# Editing a nanobody against a DUF1580 protein

The surface this nanobody covered was mostly helical, with a few loop residues alongside, and it mixed hydrophobic side chains with charged and polar ones. It belonged to a DUF1580 domain-containing protein from Planctomycetaceae, and the sequence used here may be just one domain of that protein.

Target sequence: MINLKTETLLTLREATERVPGSPHVSTLHRWVKHGLKGIRLESCLVGGRRVTSVEAVGRFSHAITEKVDQRLSATTNDASASFDEVAAELVRAGL

Starting nanobody: QVQLVESGGGLVQAGGSLRLSCAASGRTFSVMLMGWFRQAPGKERESVAAITARGRRTHYADSVKGRFTISRDNSKNTVYLQMNSLKPEDTAVYYCAAGLFFAGTAPKYFDYWGQGTQVTVSS

The two are predicted to dock like this:
Amino acid sequence: MINLKTETLLTLREATERVPGSPHVSTLHRWVKHGLKGIRLESCLVGGRRVTSVEAVGRFSHAITEKVDQRLSATTNDASASFDEVAAELVRAGL
Amino acid sequence: QVQLVESGGGLVQAGGSLRLSCAASGRTFSVMLMGWFRQAPGKERESVAAITARGRRTHYADSVKGRFTISRDNSKNTVYLQMNSLKPEDTAVYYCAAGLFFAGTAPKYFDYWGQGTQVTVSS
């Protein structure tokens, strides 16, 4: 839940600059509407404009990373999947 | 808006130890990738260590493996770098950095940076 008093608000277009690869704003609209890996990008309406926050982008990234990390840990006999392996899997997941 | 402040740097003899701390402000520390970087005069800034938001995964540059340990305390909004068996080659300004996304360890993937703390290792 975005806290309008304490969080740093971003338009979805501004938020694209915080995502690696700077995806088109339509990608962030899909993350809001449909999610990625079952996780939605939090947003709200402010003056009829849809906004997110730096903090919400961080929560989104973290939740996706945890899902990927859990899946990688479950599919290897070694629970120490490399840092590079997690990063590569996040790219494949759409991050 | 995240502010990062490093401390714990100084002058130490080779073979010695130092512990660096990085205090973070803001509400997003617990969801951020954290890293330590260093830059010696005339060289590019390089990754030293990184740690994921919950601390489950760490990464170390080959030159520091076995000597340096990154850790974090999310209740204190602080990340640490324990540096043991220091060598003159470790002399640099050390930077704390934070990233919203886990994309890699290169400097370009970190969104927020501290001002740095000097570490000098004498022979």

All structures and binding effects below were computed, and none has been checked by experiment. A script chose the edits and applied them to the best design so far, called the parent sequence. Residues are numbered sequentially along each chain, without an antibody numbering scheme. Edited positions always belong to the nanobody, whose binding loops are CDR1, CDR2 and CDR3.

## 1. R57Y and L100V

In CDR2, R57 formed a salt bridge with target D69, hydrogen-bonded to S73 and nearby backbone, and lay against A81, F83 and V86. In CDR3, L100 touched target V54 and made a backbone hydrogen bond to S61.

Benchmarked against the parent sequence, the variant ranked far lower for predicted binding. It had no reliable modeled pose. Tyrosine removed a charge and valine shortened a hydrophobic side chain, and either could have been responsible.

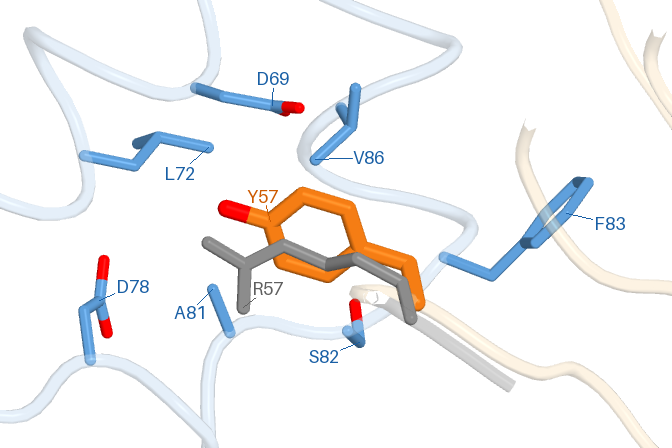
R57Y near target D69, A81, F83 and V86, with the old side chain gray, the new one orange and target residues blue. Here and below, any dashes link polar atoms that lie close in one sampled model; some don't hold up in repeat predictions, and the text doesn't count them.

## 2. I51V and T105D

I51 in CDR2 only grazed target F83, while T105 in CDR3 rested against it.

With these edits, affinity was expected to drop sharply, and the nanobody could not be placed with confidence. A charged aspartate beside an aromatic ring is a plausible cause, though I51V may have contributed.

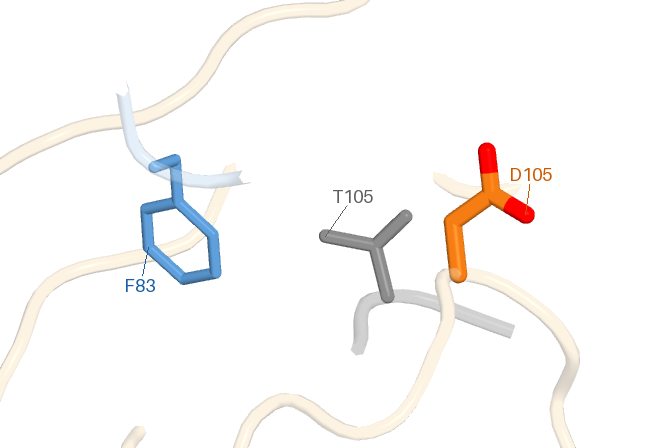
T105D beside target F83, with the variant laid onto the parent's pose.

## 3. L100F and F102V

L100 sat by target V54 and S61, and its CDR3 neighbor F102 contacted T65, F83, V86 and L90.

This binder was predicted to grip the target far worse. No dependable pose emerged. Valine may have been too short for the hydrophobic patch at 102, or phenylalanine too bulky at 100.

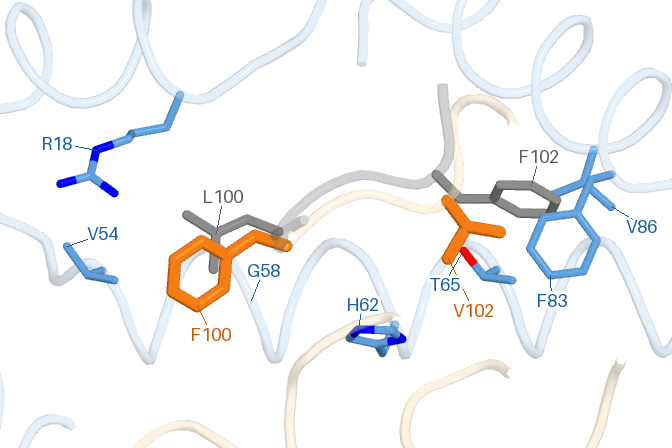
F102V and L100F near target V54, T65, F83 and V86.

## 4. R57L and A103V

R57 held its polar network around target D69 and S73, next to F83 and V86. A103 in CDR3 touched only target P20.

For this variant, the computed affinity improved, and it became the parent sequence. L57 gave up the salt bridge and hydrogen bonds but nestled against target D69, S82, F83 and V86. V103 kept P20 and reached V91 and L95. Both edits put branched hydrocarbon against nonpolar surface, which probably helped, though this design could not divide the credit.

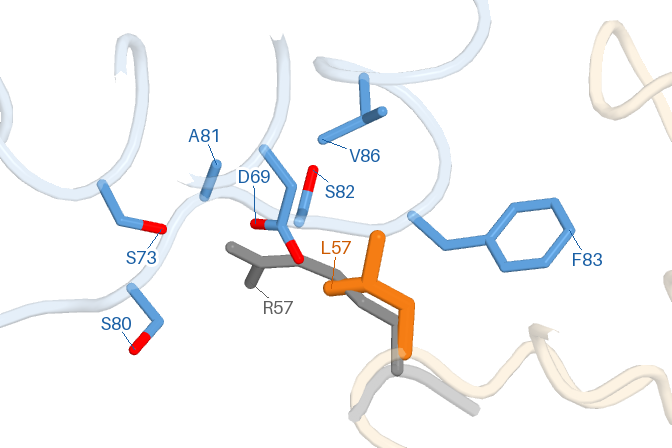
R57L among target D69, S82, F83 and V86.

## 5. R56H and F101S

R56 in CDR2 made a salt bridge with target D69 and hydrogen bonds to S73 and S80. F101 in CDR3 lay among target R18, V19, P20, V57, S61 and L95.

Against the parent sequence, the variant ranked far lower in predicted binding, and its placement was uncertain. Serine would leave most of the ring's space empty, while histidine is shorter than arginine and usually uncharged. Either loss could have mattered.

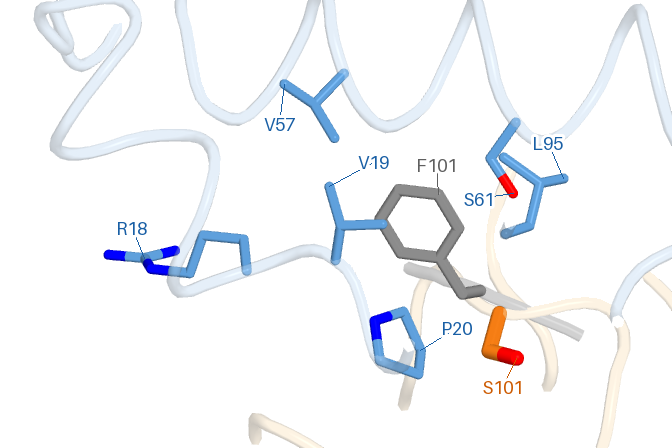
F101S near target V19, P20, V57 and L95, with the variant laid onto the parent's pose.

## 6. V103P and Y112W

V103 contacted target P20, V91 and L95. Y112, at the end of CDR3, only brushed target R18 and V54.

Affinity was expected to fall steeply with this pair, which gave no trustworthy pose. Proline restricts the backbone and may have distorted CDR3, but the larger tryptophan could also have been at fault.

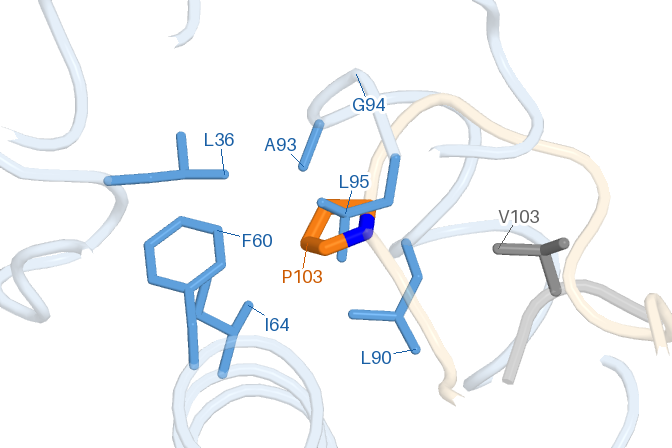
V103P near target L90 and L95, with the variant laid onto the parent's pose.

## 7. V31F and M32E

Both positions lie in CDR1. V31 touched target G58 and H62, while M32 had no consistent target contact.

With these edits, the binder was predicted to grip far better, and they were carried forward. E32 hydrogen-bonded to target H62 and leaned against it and T65, whereas F31 had no stable contact. Elsewhere, nanobody F29 gained target V54 and E55, T28 lost E55, and F101 reached F60.

Glutamate is a good hydrogen-bond partner for histidine, and the shifted contacts suggest that CDR1 also resettled. Neither edit was tested alone, so the gain belongs to the pair.

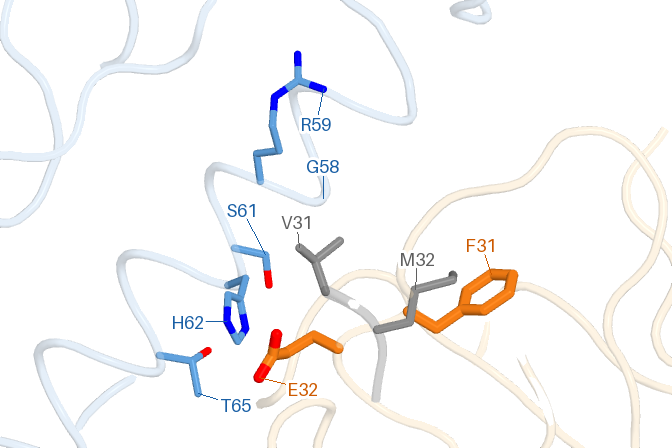
M32E and V31F near target G58, H62 and T65.

## 8. A53K and T105V

A53 in CDR2 skimmed target H62, and T105 lay against target F83.

The variant's computed affinity held about steady, so the parent sequence stayed. K53 made fuller contact with H62, and V105 kept F83. Valine closely matches threonine in shape, which suggests that the hydroxyl at 105 was dispensable.

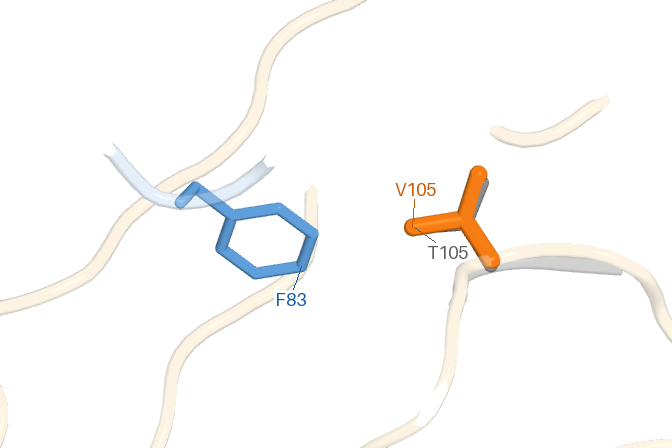
T105V beside target F83.

## 9. Y109F

Y109 in CDR3 rested on target P20.

Compared with the parent sequence, the variant ranked about equally for predicted binding and was not kept. F109 preserved the P20 contact, so the tyrosine hydroxyl apparently added little. Nanobody R54 also picked up a salt bridge with target D69, without evident benefit.

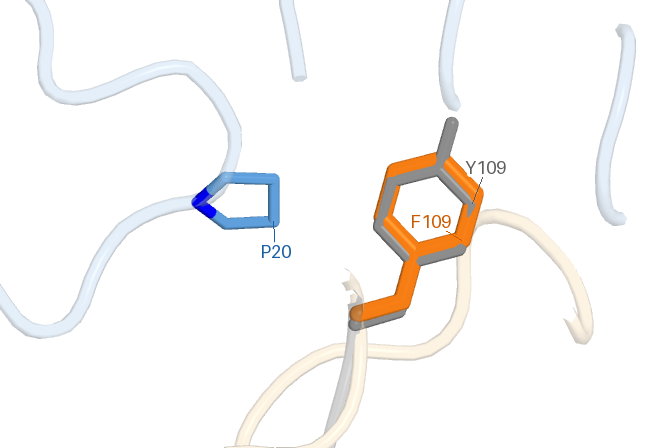
Y109F beside target P20.

## 10. F101Y

F101 now contacted target R18, V19, P20, V57, F60, S61 and L95.

With this single edit, affinity was expected to decrease greatly. Y101 retained most of those neighbors but lost R18 and F60. The only chemical difference was a hydroxyl, and the likely explanation is that this largely hydrophobic pocket could not comfortably hold a polar tip on the ring.

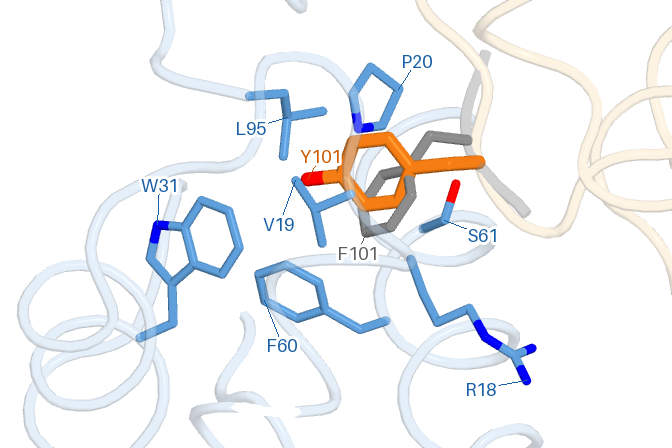
F101Y among target R18, V19, P20, F60 and L95.

## 11. A50V and R54Y

In CDR2, A50 touched target F83 and R54 formed a salt bridge with target E66.

This binder was modeled as gripping far worse. V50 still met F83, while Y54 lay against H62 and E66 and hydrogen-bonded to H62. The salt bridge was gone, nanobody L33 lost F83, and E32 no longer pressed against H62. Losing the charge pair may have hurt, as may crowding by valine near F83.

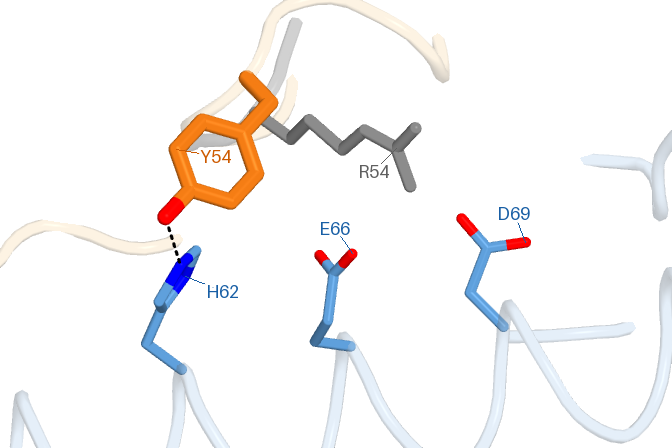
R54Y near target H62, E66 and D69.

## 12. F29V and F101Y

F29 in CDR1 lay across target V54 and E55, and F101 occupied the pocket around target V19, P20 and V57.

For this variant, predicted affinity declined steeply. V29 kept the same partners, while Y101 lost F60 and L95. F101Y alone had already produced a large drop, so it could account for this one, leaving the effect of F29V unclear.

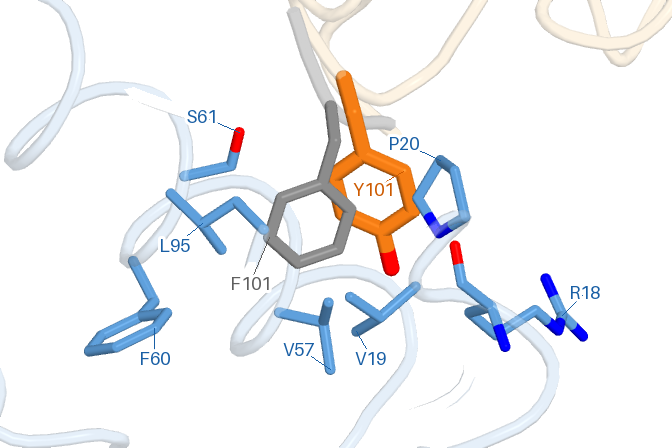
F101Y among target V19, P20, V57, F60 and L95.

## 13. F102M

F102 sat against target F83, V86, A87 and L90.

Benchmarked against the parent sequence, the variant ranked higher for predicted binding and replaced it. M102 kept those contacts and added T65. Nanobody T52 gained target F83, while F101 lost R18 and F60.

Methionine is hydrophobic but flexible, so it may have fitted between these helical residues better than a rigid ring. The T65 contact alone is a weak explanation, because F102 also made it in designs 10 to 12.

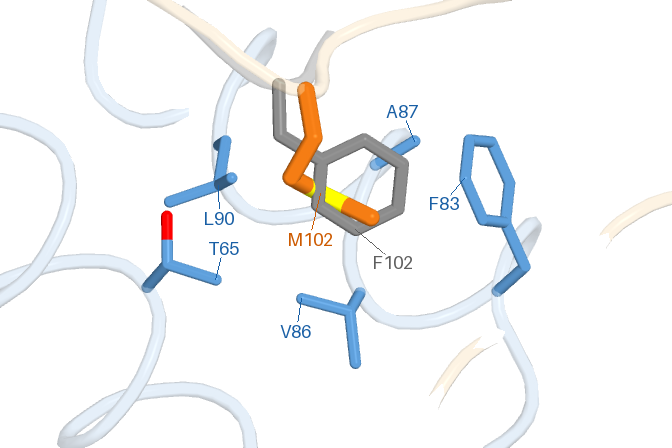
F102M among target T65, F83, V86, A87 and L90.

## 14. L57I and F101S

L57 contacted target S82, F83 and V86, and F101 contacted V19, P20, V57, S61 and L95.

Affinity was expected to fall a long way, and the modeling found no convincing pose. F101S had now appeared in two such variants, making an emptied pocket the likelier cause. Isoleucine at 57 could not be judged separately.

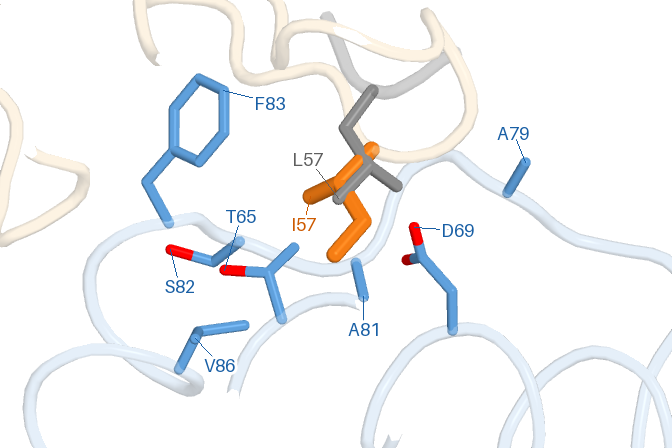
L57I near target S82, F83 and V86.

## 15. R27T

R27 in CDR1 hydrogen-bonded to target T8 and formed a salt bridge with E55.

With R27T, the binder was predicted to grip about the same, and the parent sequence was retained. T27 made no lasting target contact. The arginine's interactions were apparently worth little, perhaps because water competes well for such polar groups.

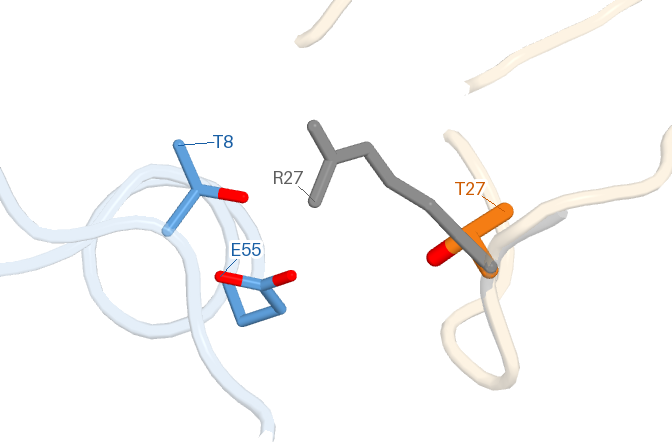
R27T near target T8 and E55.

## 16. Y109H

Y109 still rested on target P20.

For the Y109H variant, computed affinity was essentially unchanged, and the edit was dropped. H109 only grazed P20. Together with Y109F, this suggested that the position tolerated different rings and contributed modestly.

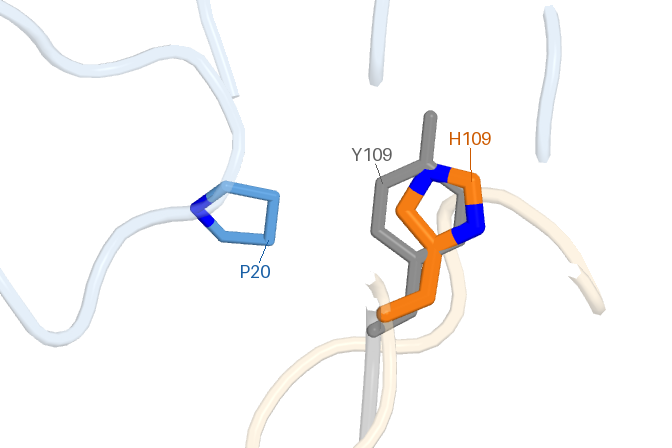
Y109H beside target P20.

## 17. F29N and F101L

F29 covered target V54 and E55, while F101 filled the space by target V19, P20, V57, S61 and L95.

Next to the parent sequence, the variant ranked far lower for predicted binding. N29 had no regular contact, and L101 merely brushed R18, V19 and S61. Hydrophobicity alone may not have sufficed at 101 without the ring's size and shape, although the loss at 29 could also explain the drop.

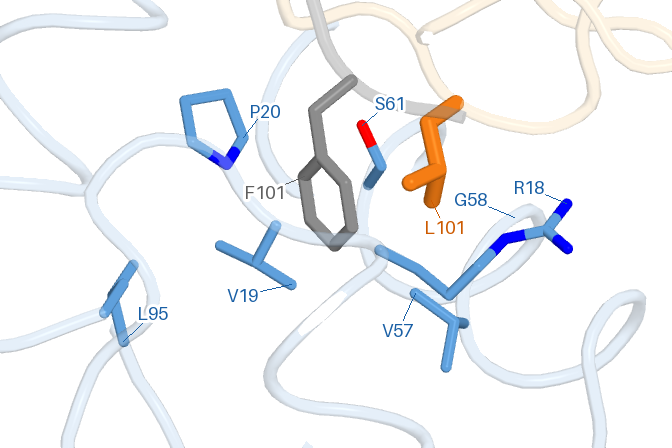
F101L near target R18, V19, P20, V57 and S61.

## 18. L57R

L57 lay against target S82, F83 and V86, and this edit restored the starting arginine.

With L57R, affinity was expected to decrease, so leucine stayed. R57 regained the D69 salt bridge, hydrogen-bonded to the A81 backbone and touched S80, A81, F83 and V86. Meanwhile, nanobody R56 lost its own bond to the A81 backbone, and V103 lost target L95.

This design isolated position 57, and the prediction favored leucine. Neighboring R56 already paired with D69, so a second arginine may have competed with it while suiting the nonpolar surface less well.

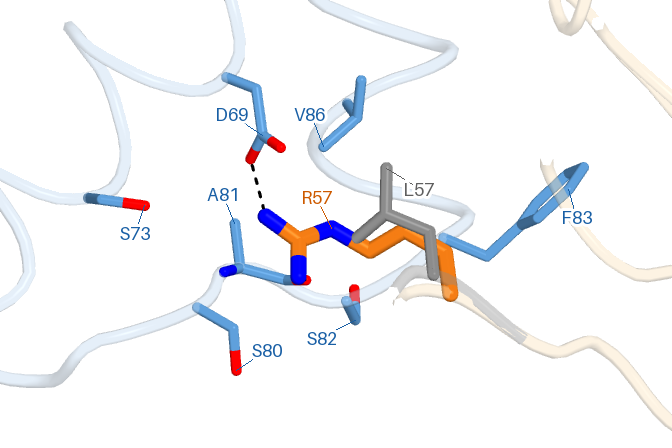
L57R among target D69, S80, A81, F83 and V86.

## The final design

The best design overall was design 13, carrying V31F, M32E, R57L, F102M and A103V. It ranked far above the starting nanobody for predicted binding, and its interface was modeled with confidence.

Final nanobody: QVQLVESGGGLVQAGGSLRLSCAASGRTFSFELMGWFRQAPGKERESVAAITARGRLTHYADSVKGRFTISRDNSKNTVYLQMNSLKPEDTAVYYCAAGLFMVGTAPKYFDYWGQGTQVTVSS

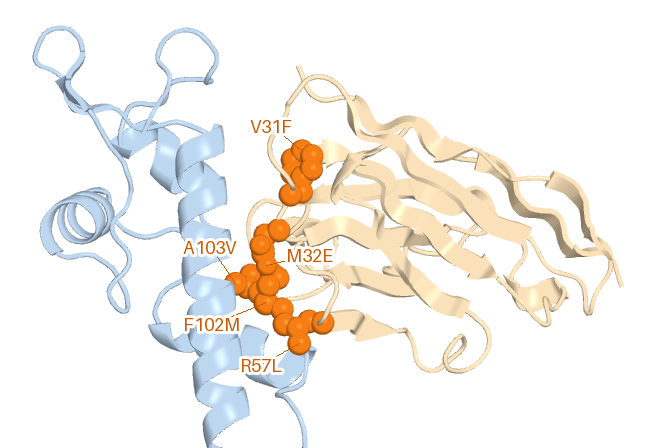
The final complex, with the target pale blue, the nanobody pale orange and the side chains that differ from the start shown as orange spheres.

## What this target wants

The predictions favored a hydrophobic center supplied by CDR3. Nanobody position 101 did best as phenylalanine, against target V19, P20, V57 and L95. Position 102 preferred methionine to phenylalanine along target F83, V86, A87 and L90. Valine at 103 reached target V91 and L95, though it was never tested alone, and L100 remained beside V54 and S61.

Target F83 was the other hub, surrounded by nanobody L33, A50, T52, L57, H59 and T105. Here the models favored leucine over arginine at 57 and accepted a small, uncharged side chain at 105.

Around that center, the favored design placed E32 against target H62, an edit that arrived together with F31. It also kept R54 and R56 opposite target E66 and D69. Positions 27 and 109 looked more forgiving.

The clearest thing to avoid was tyrosine at 101, and every variant with a smaller residue there was also predicted to bind far worse. Aspartate at 105, proline at 103, valine at 102, and replacements of L100, R54 or R56 appeared only in poorly ranked pairs, so the predictions argue against them with less certainty.